The target was a DUF2249 domain-containing protein from Candidatus Thioglobus.

Target sequence: MQEIDVRDFPPCEPLEISLKAAQALQGVERVKIIHKQIPYPLFEMLKTQGFKYTLEEKSANLFHVIISKG

Starting antibody Fv, numbered sequentially along each chain: VH: DVKLVESGGGLVKLGGSLKLSCAASGFTGLYYLMSWVRQTPEKRLELVAVIEDESDETYYPDTVKGRFTISRDNAQNTLYLQMSSLKSEDTALYYCARFVFLLDGFEAYWGQGTTLTVSS VL: DVVMTQTPLSLPVSLGDQASISCRSSQSLDDGYGDDRLHWYLQKPGQSPKLLIYKASNRASGVPDRFSGSGSGTDFTLKISRVEAEDLGVYFCSQTRQIRPTFGGGTKLEIK

The predicted pose of the binder on its target:
Amino acid sequence: MQEIDVRDFPPCEPLEISLKAAQALQGVERVKIIHKQIPYPLFEMLKTQGFKYTLEEKSANLFHVIISKG
Amino acid sequence: DVKLVESGGGLVKLGGSLKLSCAASGFTGLYYLMSWVRQTPEKRLELVAVIEDESDETYYPDTVKGRFTISRDNAQNTLYLQMSSLKSEDTALYYCARFVFLLDGFEAYWGQGTTLTVSS
Amino acid sequence: DVVMTQTPLSLPVSLGDQASISCRSSQSLDDGYGDDRLHWYLQKPGQSPKLLIYKASNRASGVPDRFSGSGSGTDFTLKISRVEAEDLGVYFCSQTRQIRPTFGGGTKLEIK
């Protein structure tokens, strides 16, 4: 499973990177995106585009979004 | 409108089991958590089970882990809490609650609650 | 877990008084988008909790403007400018900076 860390990117880039990674998924592949906060904008976009996702709260500033094709 | 109605509470002996139900209606396609929150006789609120919107991932605090199981039946729009090995500390008013997370907002919906009393 | 500490635990008032309730969190509730994920509920006697204030300072639908929320980071305040009988009950703060909420211990607003 590919992992992409977006915690240190400037504003707006975490969403763009996360969506590009999701759109590149094939078959049963999954990607983990590592965020420093709950990525509220990402959830609506993933849901609208038919992706599945899980939000894992790891610590105060560590959240994993695991994305797969629906 | 969102509506949550709990049922199944009652009097149970120590070590017993009970299943709570929550009938849920009026939900939209927003990211949310369905949960059970209990209110102790001292009026403290404590989250005891969560099930996530899309993934059916669950969470339990250590106080109930291994004894409580949350589940849902999307076809019937019903949330459940299966409780076993009940202790006196589990005596509380149990709420079904839905928390909706938005960038520009936050929504919280609570049922009326159903009472569990654990007796010796 | 994020620990939420409310003060006072009991707040006796006369009708028409101003009331102020404090809530402190064990970590910052700043959500990274310019808001604090701190919420206030009122639980009237015999009722379930109802959302009053969300994201520190936003009144929920139907909540009178005598209720106001303020604060940021770890320190938050709920104020009631003129207490009415319908305002009596238990007030809770809660955080959703983490997706699983935690709650303050409650503040009972009651008549002297």

All structures were computed, and every binding outcome was judged from those modelled interfaces rather than measured.

In round one, VL Y33S was predicted to bind far more weakly than the starting design. Tyr33, in CDR-L1, had rested against target Gln37, Tyr40 and Pro41, and the variant could not be placed reliably on the target. Serine was probably too small to replace that broad aromatic surface.

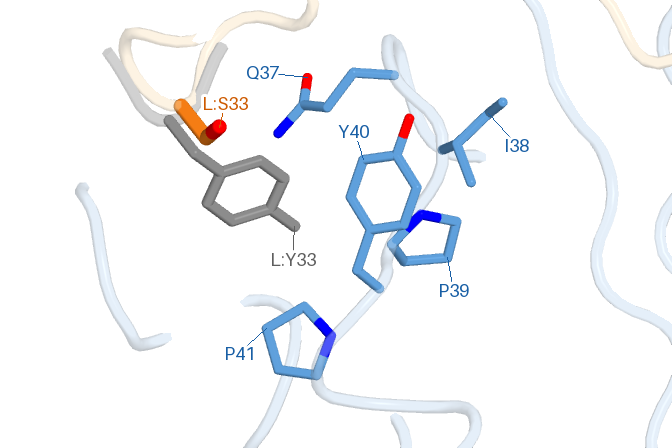
VL Y33S overlaid on the earlier pose near target Gln37, Tyr40 and Pro41, with the old side chain gray, the new one orange and the target blue. Dashes in these pictures mark polar contacts in a single prediction; a bond that most other predictions lack is treated as absent in the text.

Round two paired VH E54T with VH L102Y and was predicted to diminish binding sharply. Glu54, in CDR-H2, had lain against target Lys47 and Tyr53 and formed a salt bridge with the lysine, which neutral threonine cannot do. Leu102, in CDR-H3, had only grazed target Tyr40. No dependable complex emerged, and either substitution could have been responsible.

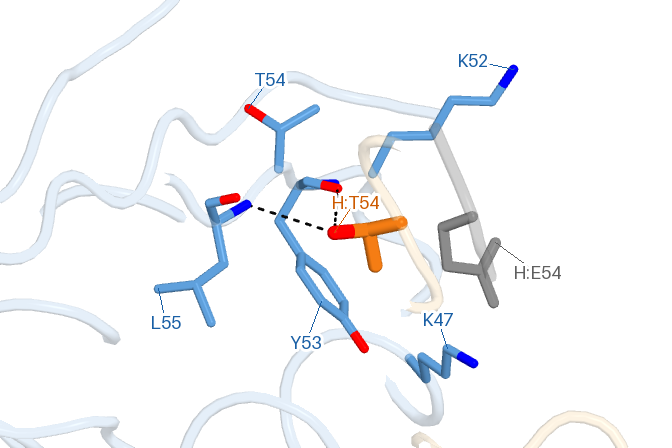
VH E54T near target Lys47 and Tyr53.

VH G29Y, VL D31H and VL Q98F were together predicted to be strongly deleterious in round three. The backbone of Gly29 had hydrogen-bonded to target Lys47, Asp31 had brushed target Gln37 and Tyr40, and Gln98 had leaned on target Glu57. The binding mode became uncertain, perhaps because one or more of the new rings crowded the loops.

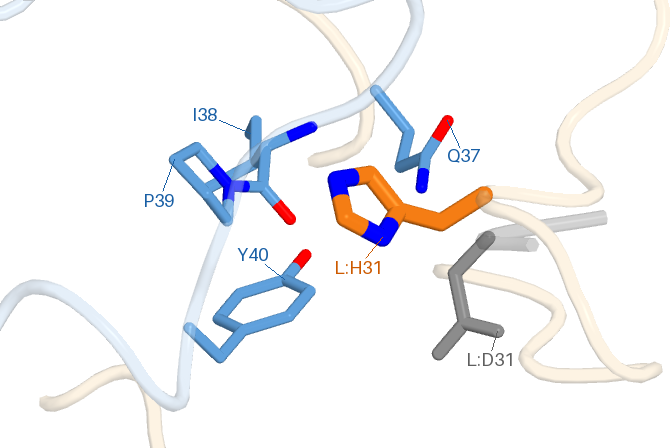
VL D31H overlaid on the earlier pose near target Gln37 and Tyr40.

Round four combined VH Y31Q, VL R97G and VL R100L, with much weaker predicted binding. Tyr31 had covered target Phe43 and Tyr53. In CDR-L3, Arg97 had touched target Gln37 and hydrogen-bonded to target Asn61 and the backbones of target Lys36 and Ala60, while Arg100 had formed a salt bridge with target Glu57. The variant found no convincing orientation, but the cost could not be assigned to one site.

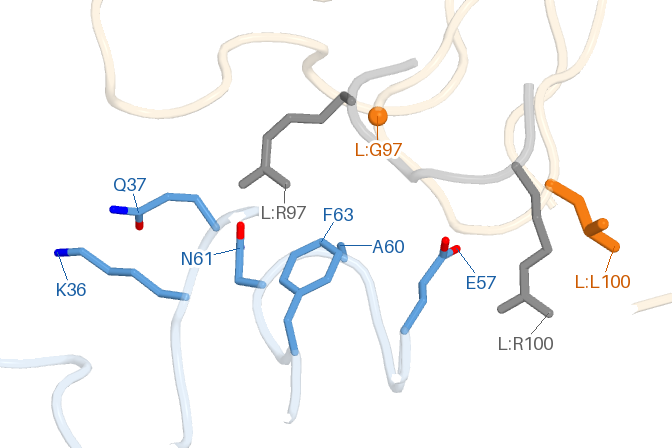
VL R97G and R100L overlaid on the earlier pose near target Lys36, Glu57, Ala60 and Asn61.

A steep fall in binding was also predicted for VH Y31D with VL Y33Q in round five. The tyrosines had covered separate target patches, Phe43 and Tyr53 for VH, and Gln37, Tyr40 and Pro41 for VL. Smaller polar side chains plausibly suited these largely nonpolar surfaces poorly, and the complex could not be modelled with confidence.

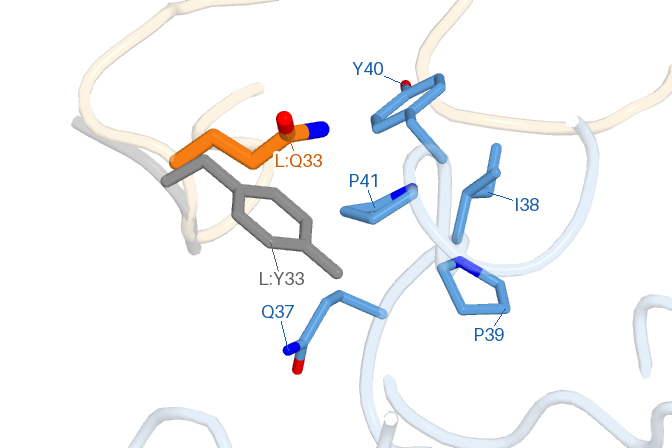
VL Y33Q overlaid on the earlier pose near target Gln37, Tyr40 and Pro41.

In round six, VH L103Y with VL Y33L was predicted to bind far more weakly. Both original residues had contacted target Pro41, and the variant's placement was unreliable. Leucine may have lacked the flat face of VL Tyr33, although the added bulk at VH 103 could equally have been the problem.

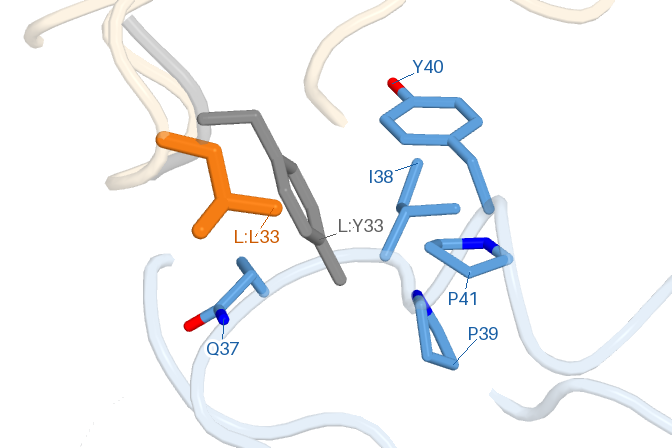
VL Y33L overlaid on the earlier pose near target Gln37, Tyr40 and Pro41.

Round seven's VL I99S was predicted to be highly deleterious. Ile99 had nestled against target Ile38, Leu55 and Glu57, with a backbone hydrogen bond to the glutamate. No trustworthy complex was obtained, suggesting that this patch needed more hydrophobic bulk than serine offered.

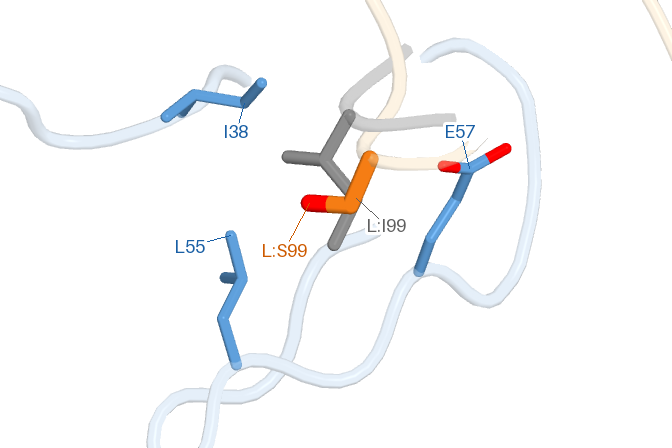
VL I99S overlaid on the earlier pose near target Ile38, Leu55 and Glu57.

VL I99F, in round eight, was predicted to diminish binding greatly as well, again leaving the pose uncertain. Phenylalanine is hydrophobic but larger and flatter than isoleucine, so the space beside target Ile38 and Leu55 appeared to demand a particular shape too.

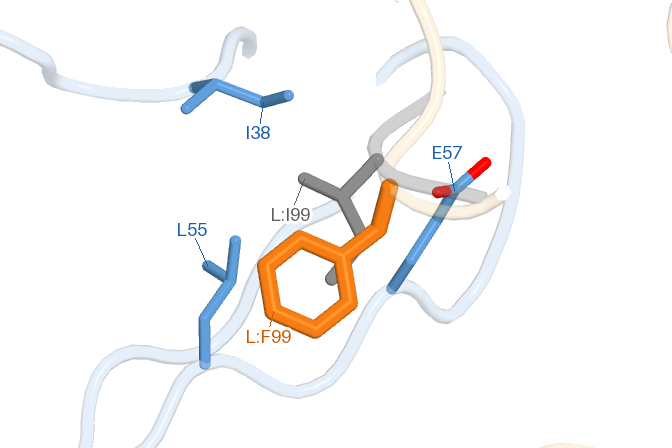
VL I99F near target Ile38, Leu55 and Glu57.

In round nine, VL R97S was predicted to bind more tightly, and it became the best design so far. Serine gave up the arginine's hydrogen bonds and only skimmed target Ile38 and Phe63. Elsewhere, VL Tyr33 gained contact with target Cys12, while VH Glu52 lost its hydrogen bond to the backbone of target Leu55. These changes did not readily explain the gain.

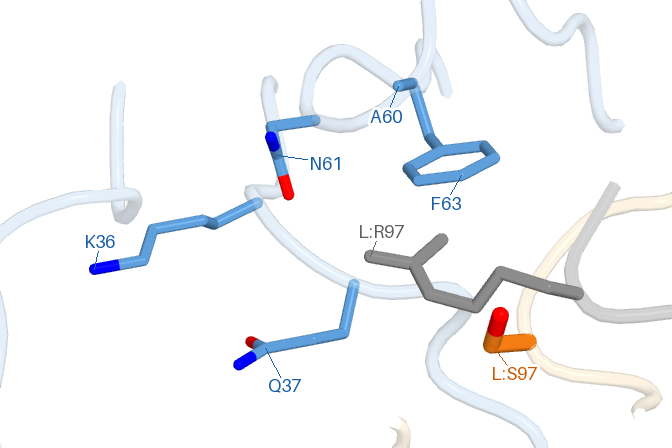
VL R97S near target Lys36, Gln37, Ala60, Asn61 and Phe63.

Round ten added VH L102G, VL R37Q and VL Q98L, which were predicted to boost binding and were carried forward. Gly102 remained in marginal contact with target Glu44, and VL Gln37 stayed against target Tyr40, as the arginine had. Leu98 lost the glutamine's hydrogen bond to the backbone of target Ala60, but kept touching target Glu57 and Ala60 and reached target Phe63. VH Leu30 also gained contact with target Glu44. Extra nonpolar packing may have helped, though no substitution was tested alone.

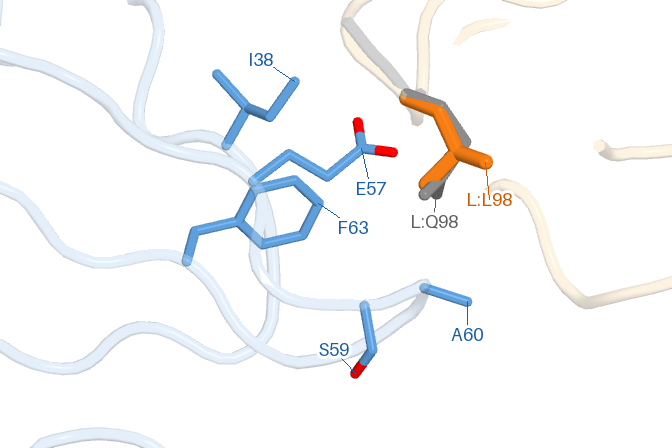
VL Q98L near target Glu57, Ala60 and Phe63.

Against this new best design, VL T96I was predicted to be strongly deleterious in round eleven. Its backbone hydrogen bond to target Tyr40 survived, and new contacts formed between VH Leu33 and target Tyr40, VL Asp30 and target Gln37, and VL Ser97 and target Ile38. However, VH Tyr59 lost its hold on target Glu57, and VH Leu103 lost its backbone hydrogen bond to target Glu44. The larger, nonpolar side chain may have shifted the Fv unfavorably.

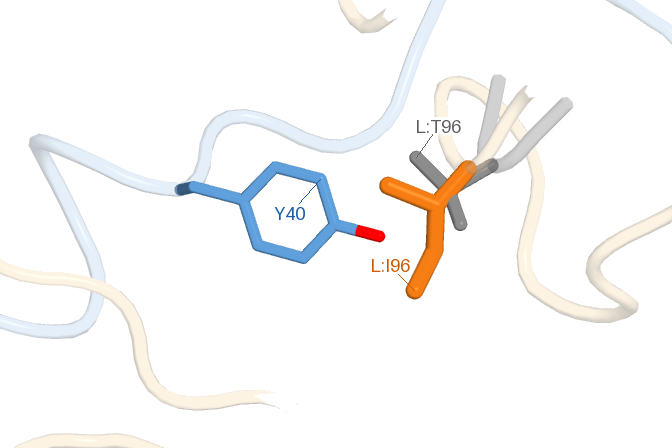
VL T96I near target Tyr40.

Much weaker binding was predicted for VH E52Y in round twelve. Glu52 had sat against target Leu55, and with tyrosine the binding mode was unresolved. The rigid ring may not have fitted against this target strand.

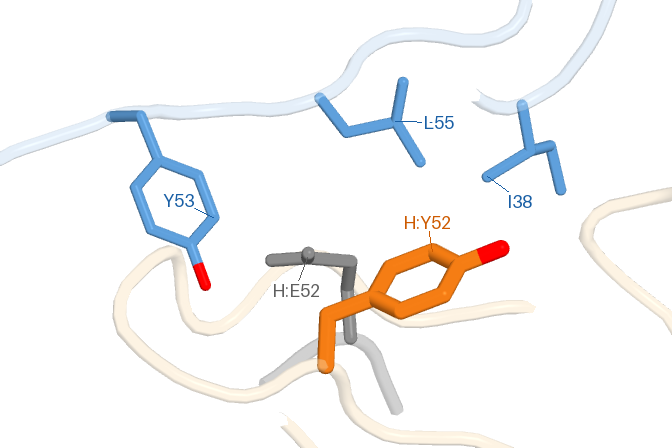
VH E52Y near target Ile38, Tyr53 and Leu55.

Round thirteen's VH E54I, VH Y59N and VL G32K were predicted to diminish binding severely. Glu54 had engaged target Lys47 and Tyr53, Tyr59 had packed against target Glu57 and hydrogen-bonded to its backbone, and Gly32 had lightly touched target Pro11, Cys12 and Gln37. No reliable complex resulted. As in round two, the charge facing target Lys47 was removed, a plausible but unisolated cause.

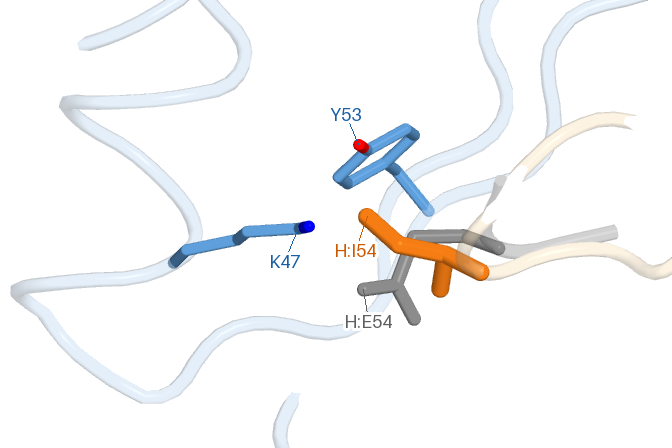
VH E54I overlaid on the earlier pose near target Lys47 and Tyr53.

In round fourteen, VH Y31M with VL S97R was predicted to be beneficial, giving a new best design so far. Flexible, nonpolar Met31 kept the tyrosine's contacts with target Tyr40, Phe43 and Tyr53. The restored Arg97 again met target Gln37 and hydrogen-bonded to target Asn61 and the backbone of target Ala60. VH Glu52 regained its bond to the backbone of target Leu55, VH Asp53 bonded to target Tyr53, and VH Glu54 added a salt bridge with target Lys52. Since removing Arg97 had helped earlier, either its value depended on context or methionine supplied the gain.

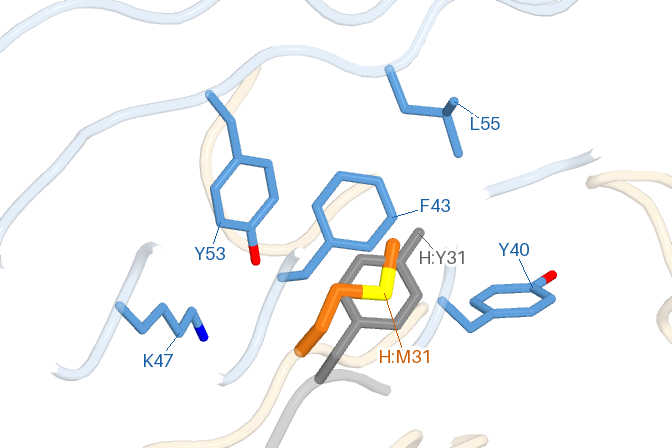
VH Y31M near target Tyr40, Phe43 and Tyr53.

VH M31L, VH F101Y and VL R100V were predicted to bind far more weakly in round fifteen. Leu31 kept only target Phe43 among the methionine's partners, perhaps for lack of reach. Tyr101 stayed against target Tyr40, and VL 100 had no consistent contact before or after. VH Asp53 lost its bond to target Tyr53, VH Glu57 left target Glu56, and VH Tyr59 moved its hydrogen bond from the backbone of target Glu57 to that of target Leu55.

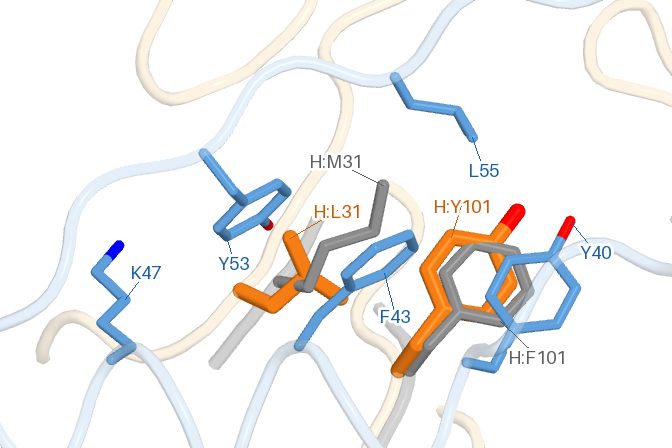
VH M31L and F101Y near target Tyr40, Phe43 and Tyr53.

For VH F101N with VL R97K, round sixteen predicted a large loss of binding. Asn101 still touched target Tyr40, but without an aromatic ring. Lys97 kept the charge yet lost the arginine's hydrogen bonds, merely grazing target Gln37, Ile38 and Phe63. The bonds from VH Asp53 to target Tyr53 and from VH Leu103 to target Glu44 also disappeared. Either substitution could have contributed.

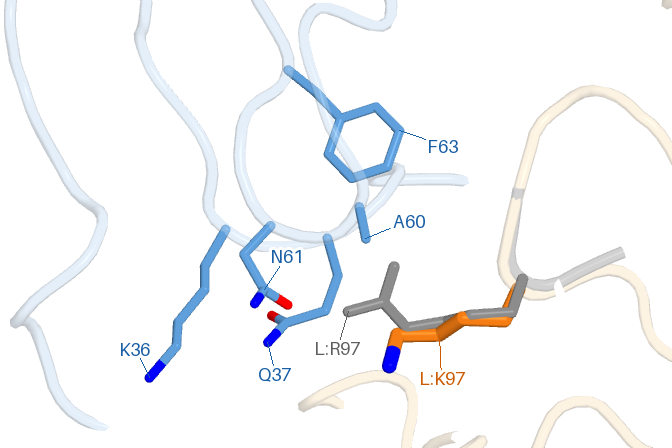
VL R97K near target Gln37, Ala60, Asn61 and Phe63.

Round seventeen's VH F101L was predicted to be strongly deleterious. Leucine still met target Tyr40, and VH Gly29 gained a backbone hydrogen bond to target Lys47, but VH Asp53 and Glu54 lost interactions with target Tyr53. Alongside the tyrosine and asparagine variants, this suggested that phenylalanine's particular shape helped seat the heavy chain.

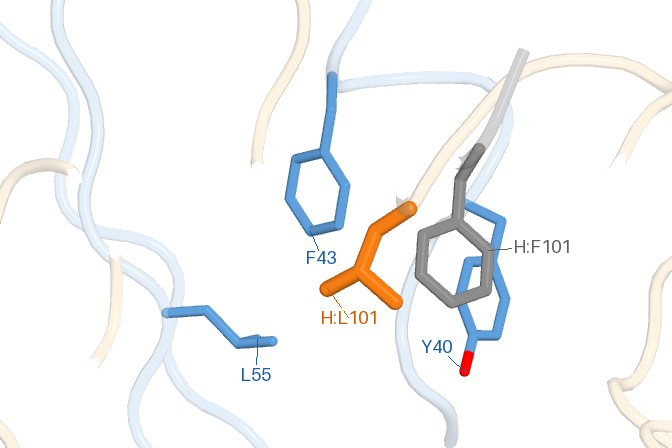
VH F101L near target Tyr40, Phe43 and Leu55.

The best design overall came from round fourteen and carried VH Y31M, VH L102G, VL R37Q and VL Q98L. It had a confidently modelled interface and was predicted to bind far more tightly than the starting design.

Final sequence: VH: DVKLVESGGGLVKLGGSLKLSCAASGFTGLMYLMSWVRQTPEKRLELVAVIEDESDETYYPDTVKGRFTISRDNAQNTLYLQMSSLKSEDTALYYCARFVFGLDGFEAYWGQGTTLTVSS VL: DVVMTQTPLSLPVSLGDQASISCRSSQSLDDGYGDDQLHWYLQKPGQSPKLLIYKASNRASGVPDRFSGSGSGTDFTLKISRVEAEDLGVYFCSQTRLIRPTFGGGTKLEIK

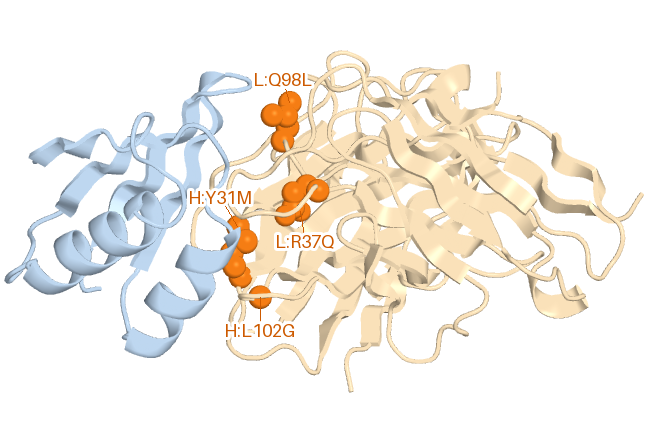
The final complex, with the target pale blue, the binder pale orange and side chains differing from the start as orange spheres.

The predictions favored closely fitted aromatic and nonpolar side chains: VL Tyr33 over target Pro41, VH Phe101 against target Tyr40, and VL Ile99 beside target Leu55. On evidence from combined substitutions, they also favored VH Met31 across target Tyr40, Phe43 and Tyr53, VL Leu98 near target Ala60, and acidic VH Glu54 facing target Lys47 and Lys52. VL 97 accepted serine or arginine, depending on context. They argued against shrinking VL Tyr33, enlarging VL Thr96 or VH Glu52, and replacing VL Ile99 or VH Phe101, even with another hydrophobic residue.